# Substitutions in a minibinder against an Aeriscardovia SCP domain protein

Target sequence: MKRKKKTDPKRAPTRPEFHGASLSPSELRACIKGLEEGGLEACPRELVAKAVRFCASLLEEACPGESMEVRIVPFAACKVLQGTSPDPHNLTPPDFLEISPEIFLKLSFGLESWQDARPYLNISQLSRAKELGVLFPLLSAEK

Starting binder sequence: GKSAVEEIEEFVEESYKELGAKPLSKKEKKELRKEIKRLLKKYPNIAAALLAIIVYIKKKNPKASKYMVKKFWKMIDENS

A model of the two together, with the target as the first chain:
């Protein structure tokens, strides 16, 4: 009579593939607290991954588009900002921003300013990255 | 009871009222409801969908978005 969790009715594909959607408010608060107290090492890796994916999805909602790739290696990548280059004959790579998970989460929660984070960002095009910078913080932790 | 769509709509509209912002127009309310429905499919957690709506508003009304984030955290902290 014992079934080992072959209870896969939950496999029903009613949910998006974005795993950050399962992040609860209490988990999000725990991630913020961990970052404040000891940085990324104070947070379980699974919680960090969920928080990064959630905040990346929020950045997509704040500035939808496909002209810039934001890379938060190893947990997420997203495409943001409206572009003006839909021409398939134009083989120019998209602009990018590469950023560590810790800096990305700190920017997202307002624990680090964009200006102070700038030396640690890998940016292909400064003016496009500036358009993103004004959107941070996404979810300020301040009261 | 109240649906998830209605809960998020009320949160946004009450926040605009509390902030003293101009109420959403009929067109703006229609677009908001459409986005709420989309985000509730993307985020099965109502709180996550609400945060996504707050951030969606950010580019159009950064002051309202900032207020709503603070209100969200206050609600969470008071109910914990």
């Amino acid at each position: 009579m014992k079934r080992k969790k072959k209870t896969d009715p939950k496999r029903a594909p009613t949910r998006p593939e974005f795993h950050g959607a399962s992040l609860s408010p209490s988990e999000l608060r725990a991630c913020i607290k961990g970052l404040e107290e000891g940085g990324l090492e104070a947070c379980p890796r699974e919680l960090v991954a969920k928080a990064v994916r959630f905040c990346a999805s929020l950045l997509e909602e704040a500035c939808p588009g496909e002209s810039m790739e934001v890379r938060i290696v190893p947990f997420a990548a997203c495409k943001v900002l409206q572009g003006t280059s839909p021409d398939p004959h134009n083989l120019t790579p998209p602009d990018f921003l590469e950023i560590s998970p810790e800096i990305f989460l700190k920017l997202s929660f307002g624990l680090e300013s964009w200006q102070d984070a700038r030396p640690y960002l890998n940016i292909s095009q400064l003016s496009r990255a500036k358009e993103l910078g004004v959107l941070f913080p996404l979810l300020s932790a301040e009261k | 009871g109240k649906s998830a769509v209605e809960e998020i709509e009320e949160f946004v509209e009450e926040s605009y009222k509390e902030l003293g912002a101009k109420p959403l127009s009929k067109k703006e309310k229609k677009e908001l409801r459409k986005e709420i429905k989309r985000l509730l499919k993307k985020y099965p957690n109502i709180a996550a969908a609400l945060l996504a709506i707050i951030v969606y508003i950010k580019k159009k009304n950064p002051k309202a978005s900032k207020y709503m984030v603070k209100k969200f955290w206050k609600m969470i902290d008071e109910n914990s």

The target was a bacterial SCP orthologue domain-containing protein from Aeriscardovia sp., and the binder was a helical protein of 80 residues. The site offered nonpolar surface at target Pro25, Leu28, Ile32, Phe54, Leu58 and Leu139, charges at Arg29, Glu60 and Glu61, and accessible loop backbone around Ser22 and Pro137. The binder met it with helices 2, 3 and 4 and the loop preceding helix 3.

All structures and binding effects described here were computed, and none was measured at the bench. Each candidate was made from, and compared with, the best design so far, called the baseline.

## 1. p.Ile76Leu

The substitution p.Ile76Leu left predicted affinity about the same and was not kept. In binder helix 4, isoleucine had rested against target Pro25. Leucine preserved that contact and also reached target Arg29, while binder Asp77 gained a salt bridge to target Lys143. The added contacts brought no evident benefit.

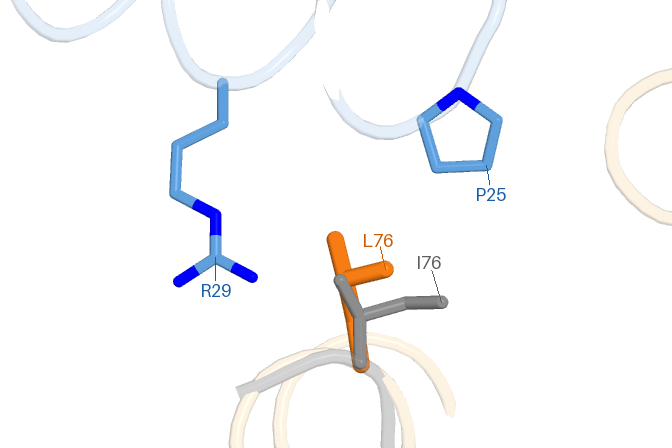
The p.Ile76Leu substitution, with the old side chain in gray, the new one in orange, and target Pro25 and Arg29 in blue. Here and below, any dashes link polar atoms that lie close in one sampled model; the description keeps to bonds found in a majority of the models.

## 2. p.Val55Phe

With p.Val55Phe, the candidate came out far behind in the prediction and was discarded. From helix 3, phenylalanine touched target Leu58, Ala62 and Leu138, just as valine had. Binder Lys58 and Lys70 gained contacts, but binder Leu39 parted from target Glu61, and binder Ala48 from target Phe54. The ring was probably too bulky to fit without disturbing the packing elsewhere.

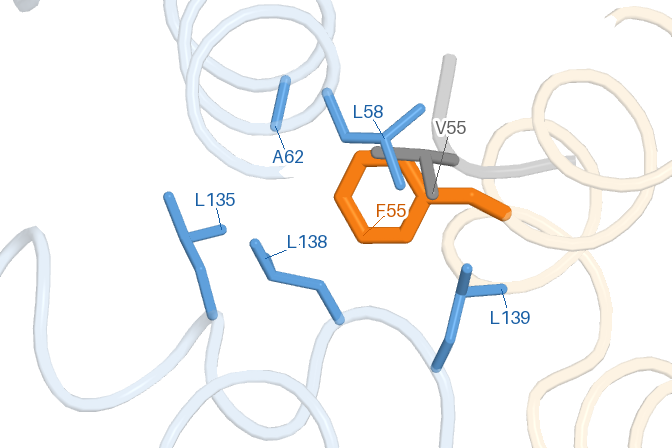
The p.Val55Phe substitution with target Leu58, Ala62, Leu135, Leu138 and Leu139.

## 3. p.Tyr43Trp

The loop substitution p.Tyr43Trp was predicted to weaken binding, so tyrosine stayed. Tyrosine had lain against target Phe18, Phe54 and Ser57 and hydrogen-bonded to the serine. Tryptophan touched target Phe54, Ser57 and Leu58 without that bond, and binder Asn45 lost its bond to the target Leu23 backbone. This spot seemed to suit the smaller, hydroxyl-bearing ring.

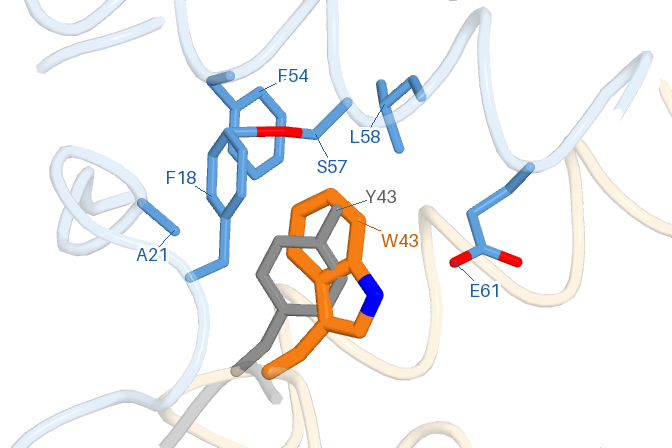
A view of p.Tyr43Trp with target Phe18, Phe54, Ser57 and Leu58.

## 4. p.Asp77Gln

The modelled interaction became much weaker with p.Asp77Gln, which was dropped. Aspartate in helix 4 had formed a salt bridge with target Arg29, whereas neutral glutamine found no lasting partner. The binder shifted, and its Tyr43, Asn45 and Phe72 lost contacts with target Ser57, Leu23 and Pro25, respectively. The charge pair may therefore have helped to position the whole binder.

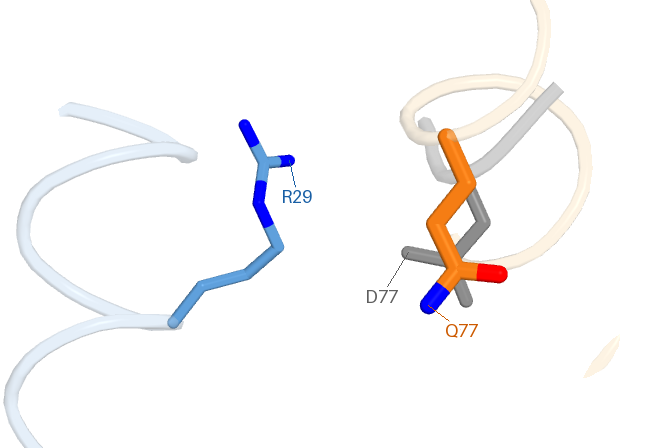
The p.Asp77Gln substitution beside target Arg29.

## 5. p.Ala52Tyr

The p.Ala52Tyr candidate scored below the baseline and was set aside. Alanine in helix 3 had only grazed target Leu58 and Glu61. Tyrosine pressed against both, reached target Phe54 and Ser57, and hydrogen-bonded to the serine. However, the binder moved: its Tyr43 lost the Phe54 contact and the Ser57 bond, and its Leu39 left target Glu61. The new ring apparently competed for surface already in use.

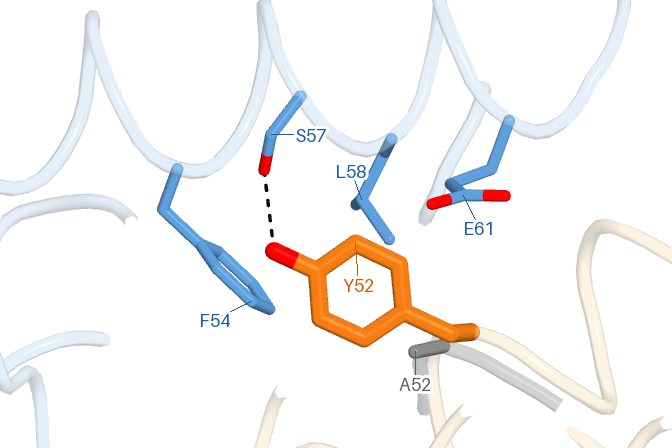
The p.Ala52Tyr substitution with target Phe54, Ser57, Leu58 and Glu61.

## 6. p.Ile76Asp

Predicted affinity held level with p.Ile76Asp, and the baseline stood. Packing against target Pro25 gave way to a salt bridge with target Arg29. Binder Pro44 also reached target Ser22, while binder Asn45 lost its backbone hydrogen bond. Gains and losses may have cancelled, or position 76 may simply have contributed little.

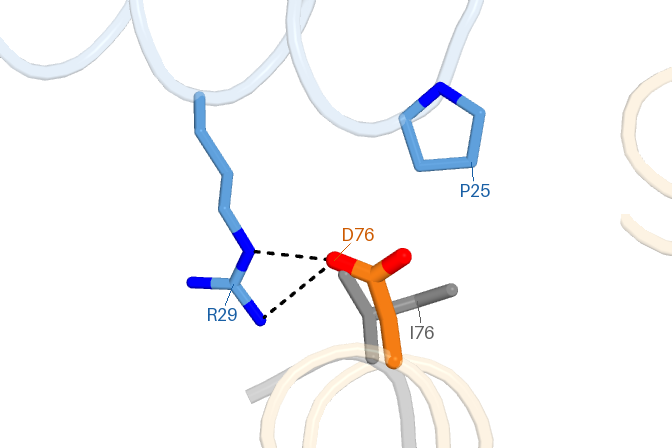
A close-up of p.Ile76Asp with target Pro25 and Arg29.

## 7. p.Asn45Asp

The p.Asn45Asp candidate scored about even with the baseline and was not retained. Asparagine in the binder loop had hydrogen-bonded to the backbone of target Leu23. Aspartate, whose charged side chain cannot donate a hydrogen bond, merely brushed target Ser22. The original bond thus appeared dispensable.

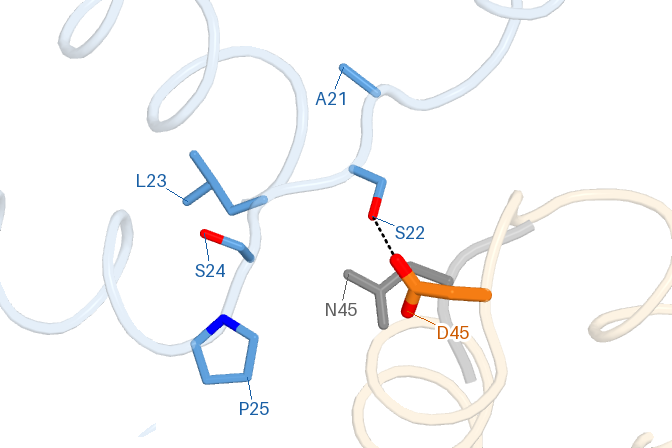
The p.Asn45Asp substitution alongside target Ala21 through Pro25.

## 8. p.Ala52Met

Predicted affinity was far lower with p.Ala52Met, and alanine remained. Where alanine had made only glancing contact, methionine lay against target Phe54, Ser57, Leu58 and Glu61. Binder Lys70 gained target Glu142, but binder Asn45 lost its backbone bond, and binder Tyr43 again lost its Phe54 packing and Ser57 bond. Two different large side chains had now disturbed the same tyrosine, suggesting that position 52 needed to stay small.

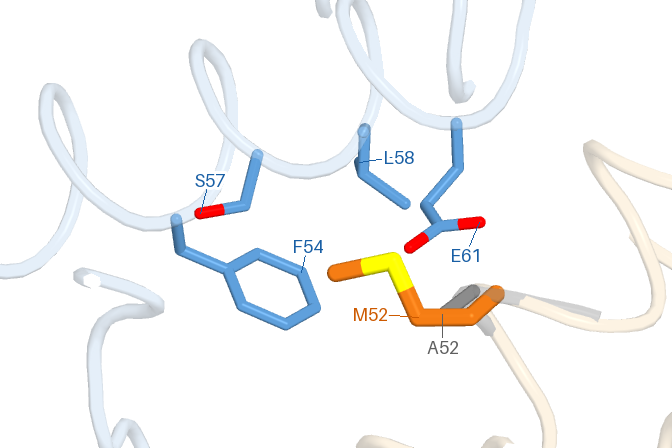
A view of p.Ala52Met with target Phe54, Ser57, Leu58 and Glu61.

## 9. p.Asn45Glu

The modelled interaction was essentially unchanged by p.Asn45Glu, which was not adopted. Glutamate gave up the bond to the target Leu23 backbone and only skimmed target Ser22 through Pro25. Like aspartate, it suggested that this loop position could take a negative charge at little cost.

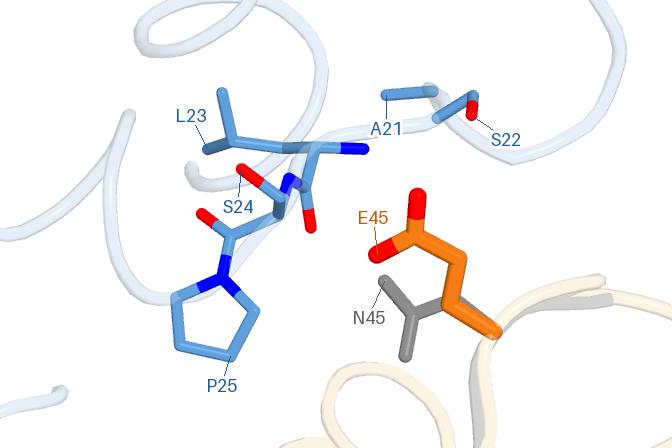
The p.Asn45Glu substitution beside target Ala21 through Pro25.

## 10. p.Pro44Asp

With p.Pro44Asp, the candidate came out ahead in the prediction and became the baseline. Proline in the binder loop had rested on target Ala21. Aspartate instead hydrogen-bonded to both the backbone and the side chain of target Ser22. A carboxylate can accept bonds from a backbone amide and a hydroxyl, which plausibly made it the better match for this target loop.

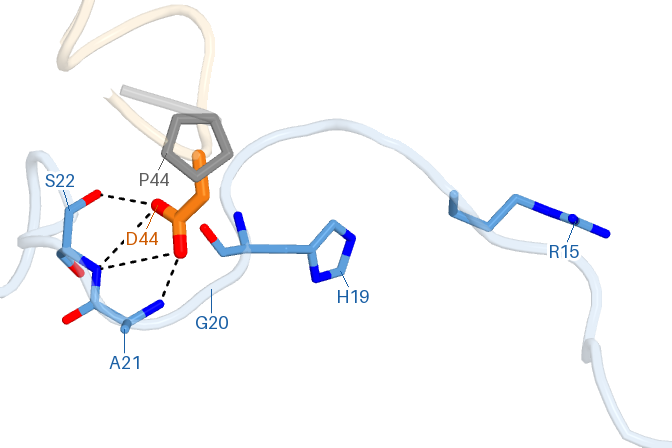
The p.Pro44Asp substitution with target Arg15, His19, Gly20, Ala21 and Ser22.

## 11. p.Leu39Asn

The p.Leu39Asn candidate scored below the new baseline and went no further. Leucine in helix 2 had leaned on target Glu61, which asparagine scarcely reached. Even a charged residue such as glutamate has a nonpolar stem, and leucine probably covered it better than a polar amide could.

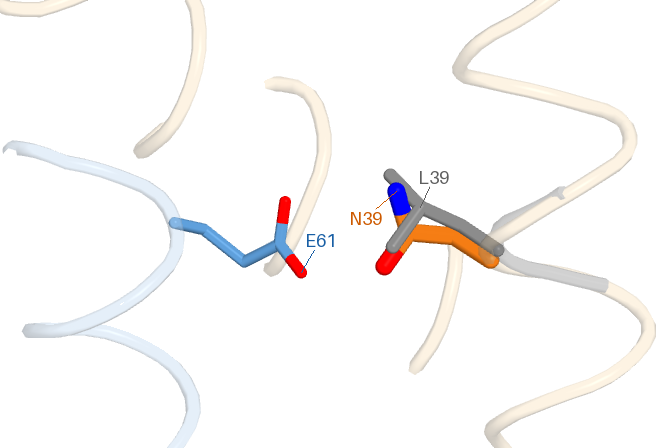
A close-up of p.Leu39Asn with target Glu61.

## 12. p.Asp44Tyr

The substitution p.Asp44Tyr was predicted to weaken binding, so aspartate was kept. Tyrosine forfeited the hydrogen bonds to target Ser22 and made only marginal contact with target Arg11 and Arg15. This supported the inference that the gain at position 44 had come from aspartate's bonding and not merely from removing proline.

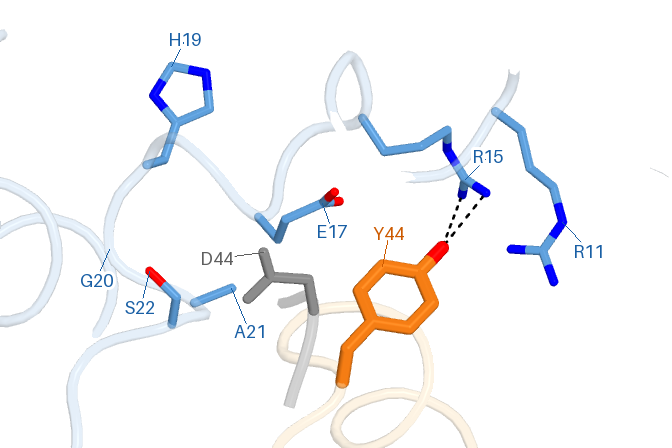
The p.Asp44Tyr substitution with target Arg11, Arg15, Ala21 and Ser22.

## 13. p.Arg38Tyr

Predicted affinity was lower with p.Arg38Tyr, and the baseline was retained. Arginine in helix 2 had formed a salt bridge with target Glu61, a residue that tyrosine hardly touched. Binder Val55 picked up a contact with target Leu138, but this apparently could not make up for the missing charge pair.

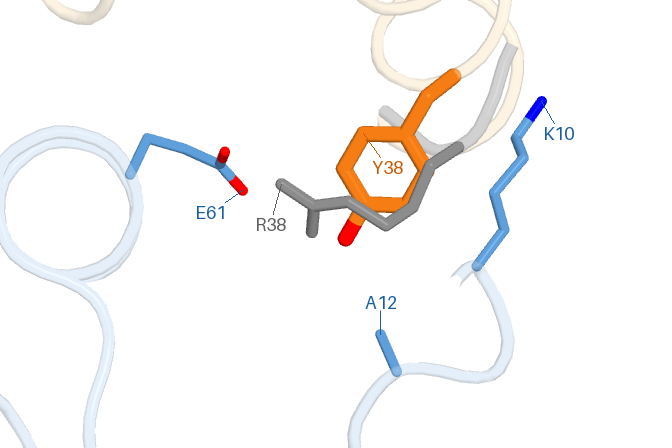
A view of p.Arg38Tyr with target Lys10, Ala12 and Glu61.

## 14. p.Val5Ala

The p.Val5Ala candidate came out level in the prediction and was not carried forward. Position 5 lay in binder helix 1, where neither valine nor alanine made consistent contact with the target. The result fitted a position outside the interface.

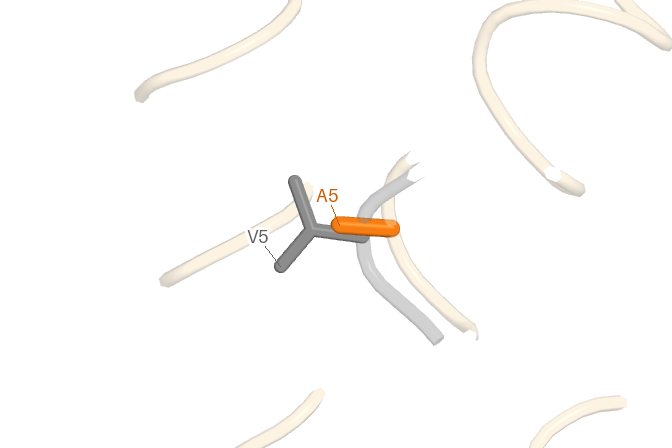
The p.Val5Ala substitution, with no target residue near enough to be drawn.

## 15. p.Val55Ala

The modelled interaction grew stronger with p.Val55Ala, which joined Asp44 in the baseline. Valine had touched target Leu58 and Ala62. Alanine kept only Leu58, and binder Lys59 also lost its contact with target Ala62, so the contacts alone did not explain the gain. Taken with the phenylalanine result, it suggested that less bulk let helix 3 settle more comfortably.

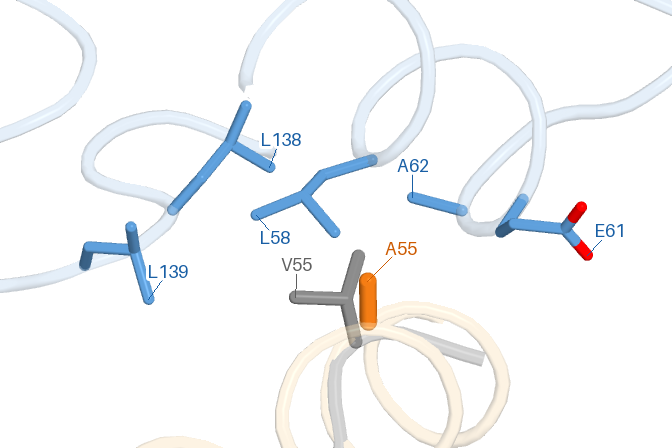
The p.Val55Ala substitution with target Leu58, Glu61, Ala62, Leu138 and Leu139.

## 16. p.Ala47Tyr

Introducing p.Ala47Tyr made no clear difference to predicted affinity, and alanine stayed. Near the start of helix 3, both side chains lay against target Pro25. The larger ring evidently had room but found no additional partner.

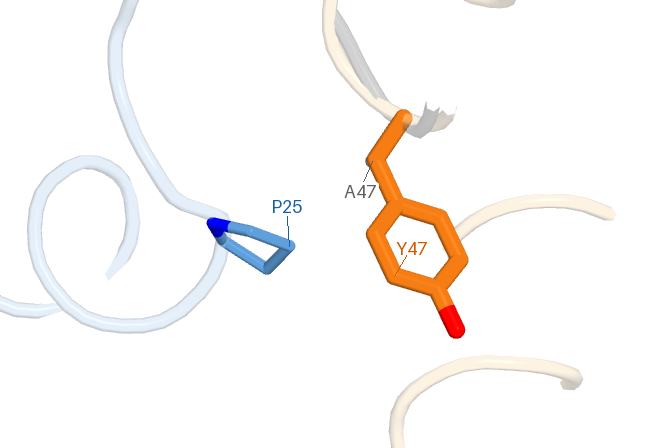
A close-up of p.Ala47Tyr with target Pro25.

## 17. p.Tyr56Phe

The p.Tyr56Phe candidate scored on a par with the baseline and was not kept. Either ring in helix 3 only grazed target Glu61, and binder Lys59 lost contact with target Leu135 without apparent cost. The tyrosine hydroxyl seemed to add little.

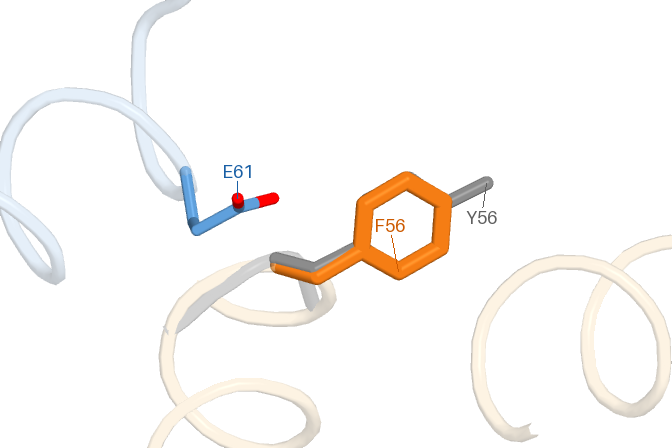
The p.Tyr56Phe substitution beside target Glu61.

## 18. p.Ala47Pro

With p.Ala47Pro, the modelled interaction remained about as strong, leaving the baseline in place. Proline preserved alanine's contact with target Pro25. Proline often disrupts helices, but it is commonly tolerated in their first turn, which may explain its neutrality here.

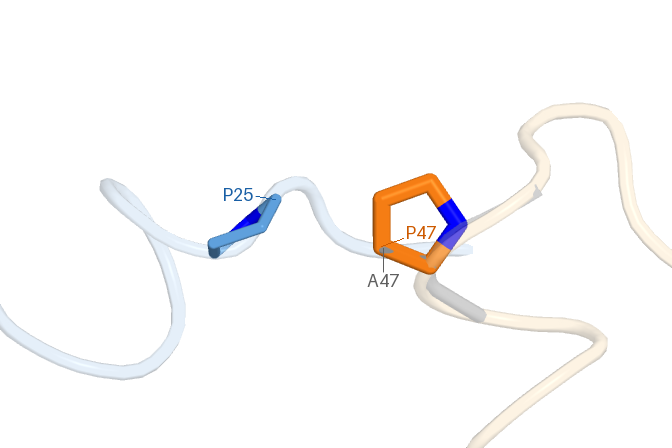
A view of p.Ala47Pro with target Pro25.

## 19. p.Ala55Lys

The p.Ala55Lys candidate fell far behind in the prediction and was rejected. Alanine had sat against target Leu58, but the lysine variant could not be placed reliably on the target, so its contacts were unknown. A long, charged side chain was presumably a poor fit for a tight, largely nonpolar space.

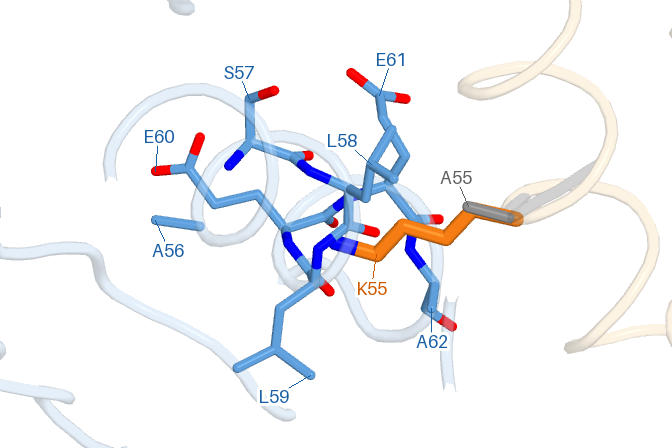
The p.Ala55Lys variant laid onto the baseline's pose, with target Ala56 through Ala62.

## The final design

The best design carried p.Pro44Asp + p.Val55Ala. It scored far above the starting binder, and its interface was predicted with confidence.

Final binder sequence: GKSAVEEIEEFVEESYKELGAKPLSKKEKKELRKEIKRLLKKYDNIAAALLAIIAYIKKKNPKASKYMVKKFWKMIDENS

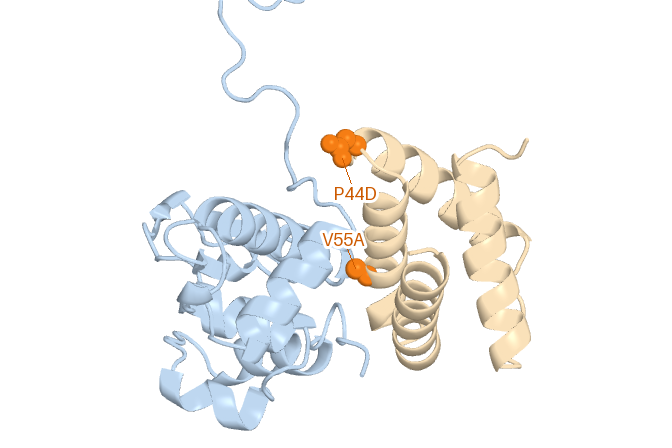
The whole final complex, with the target in pale blue, the binder in pale orange, and the substituted binder side chains Asp44 and Ala55 as orange spheres.

## What the target wanted from a binder

The predictions favored complementary charges on both sides of the site: a positive binder residue at 38 for target Glu61, and a negative one at 77 for target Arg29. They also favored nonpolar leucine at binder position 39. In the binder loop, the preferred residues were Tyr43, which packed against target Phe54 and bonded to Ser57, and Asp44, a short hydrogen-bond acceptor for target Ser22. Binder Leu51, Val69 and Trp73 covered nonpolar target surface, and binder Lys42 paired with target Glu61, but their importance was not tested.

Binder positions 45, 47, 56 and 76 accepted the replacements tried without predicted gain. Positions 52 and 55 in helix 3 did best as alanine. The changes to avoid, by these predictions, were breaking the charge pairs at 38 and 77, making 39 polar, removing the hydrogen bonds at 43 and 44, and placing large side chains at 52 or 55, even when they made new contacts.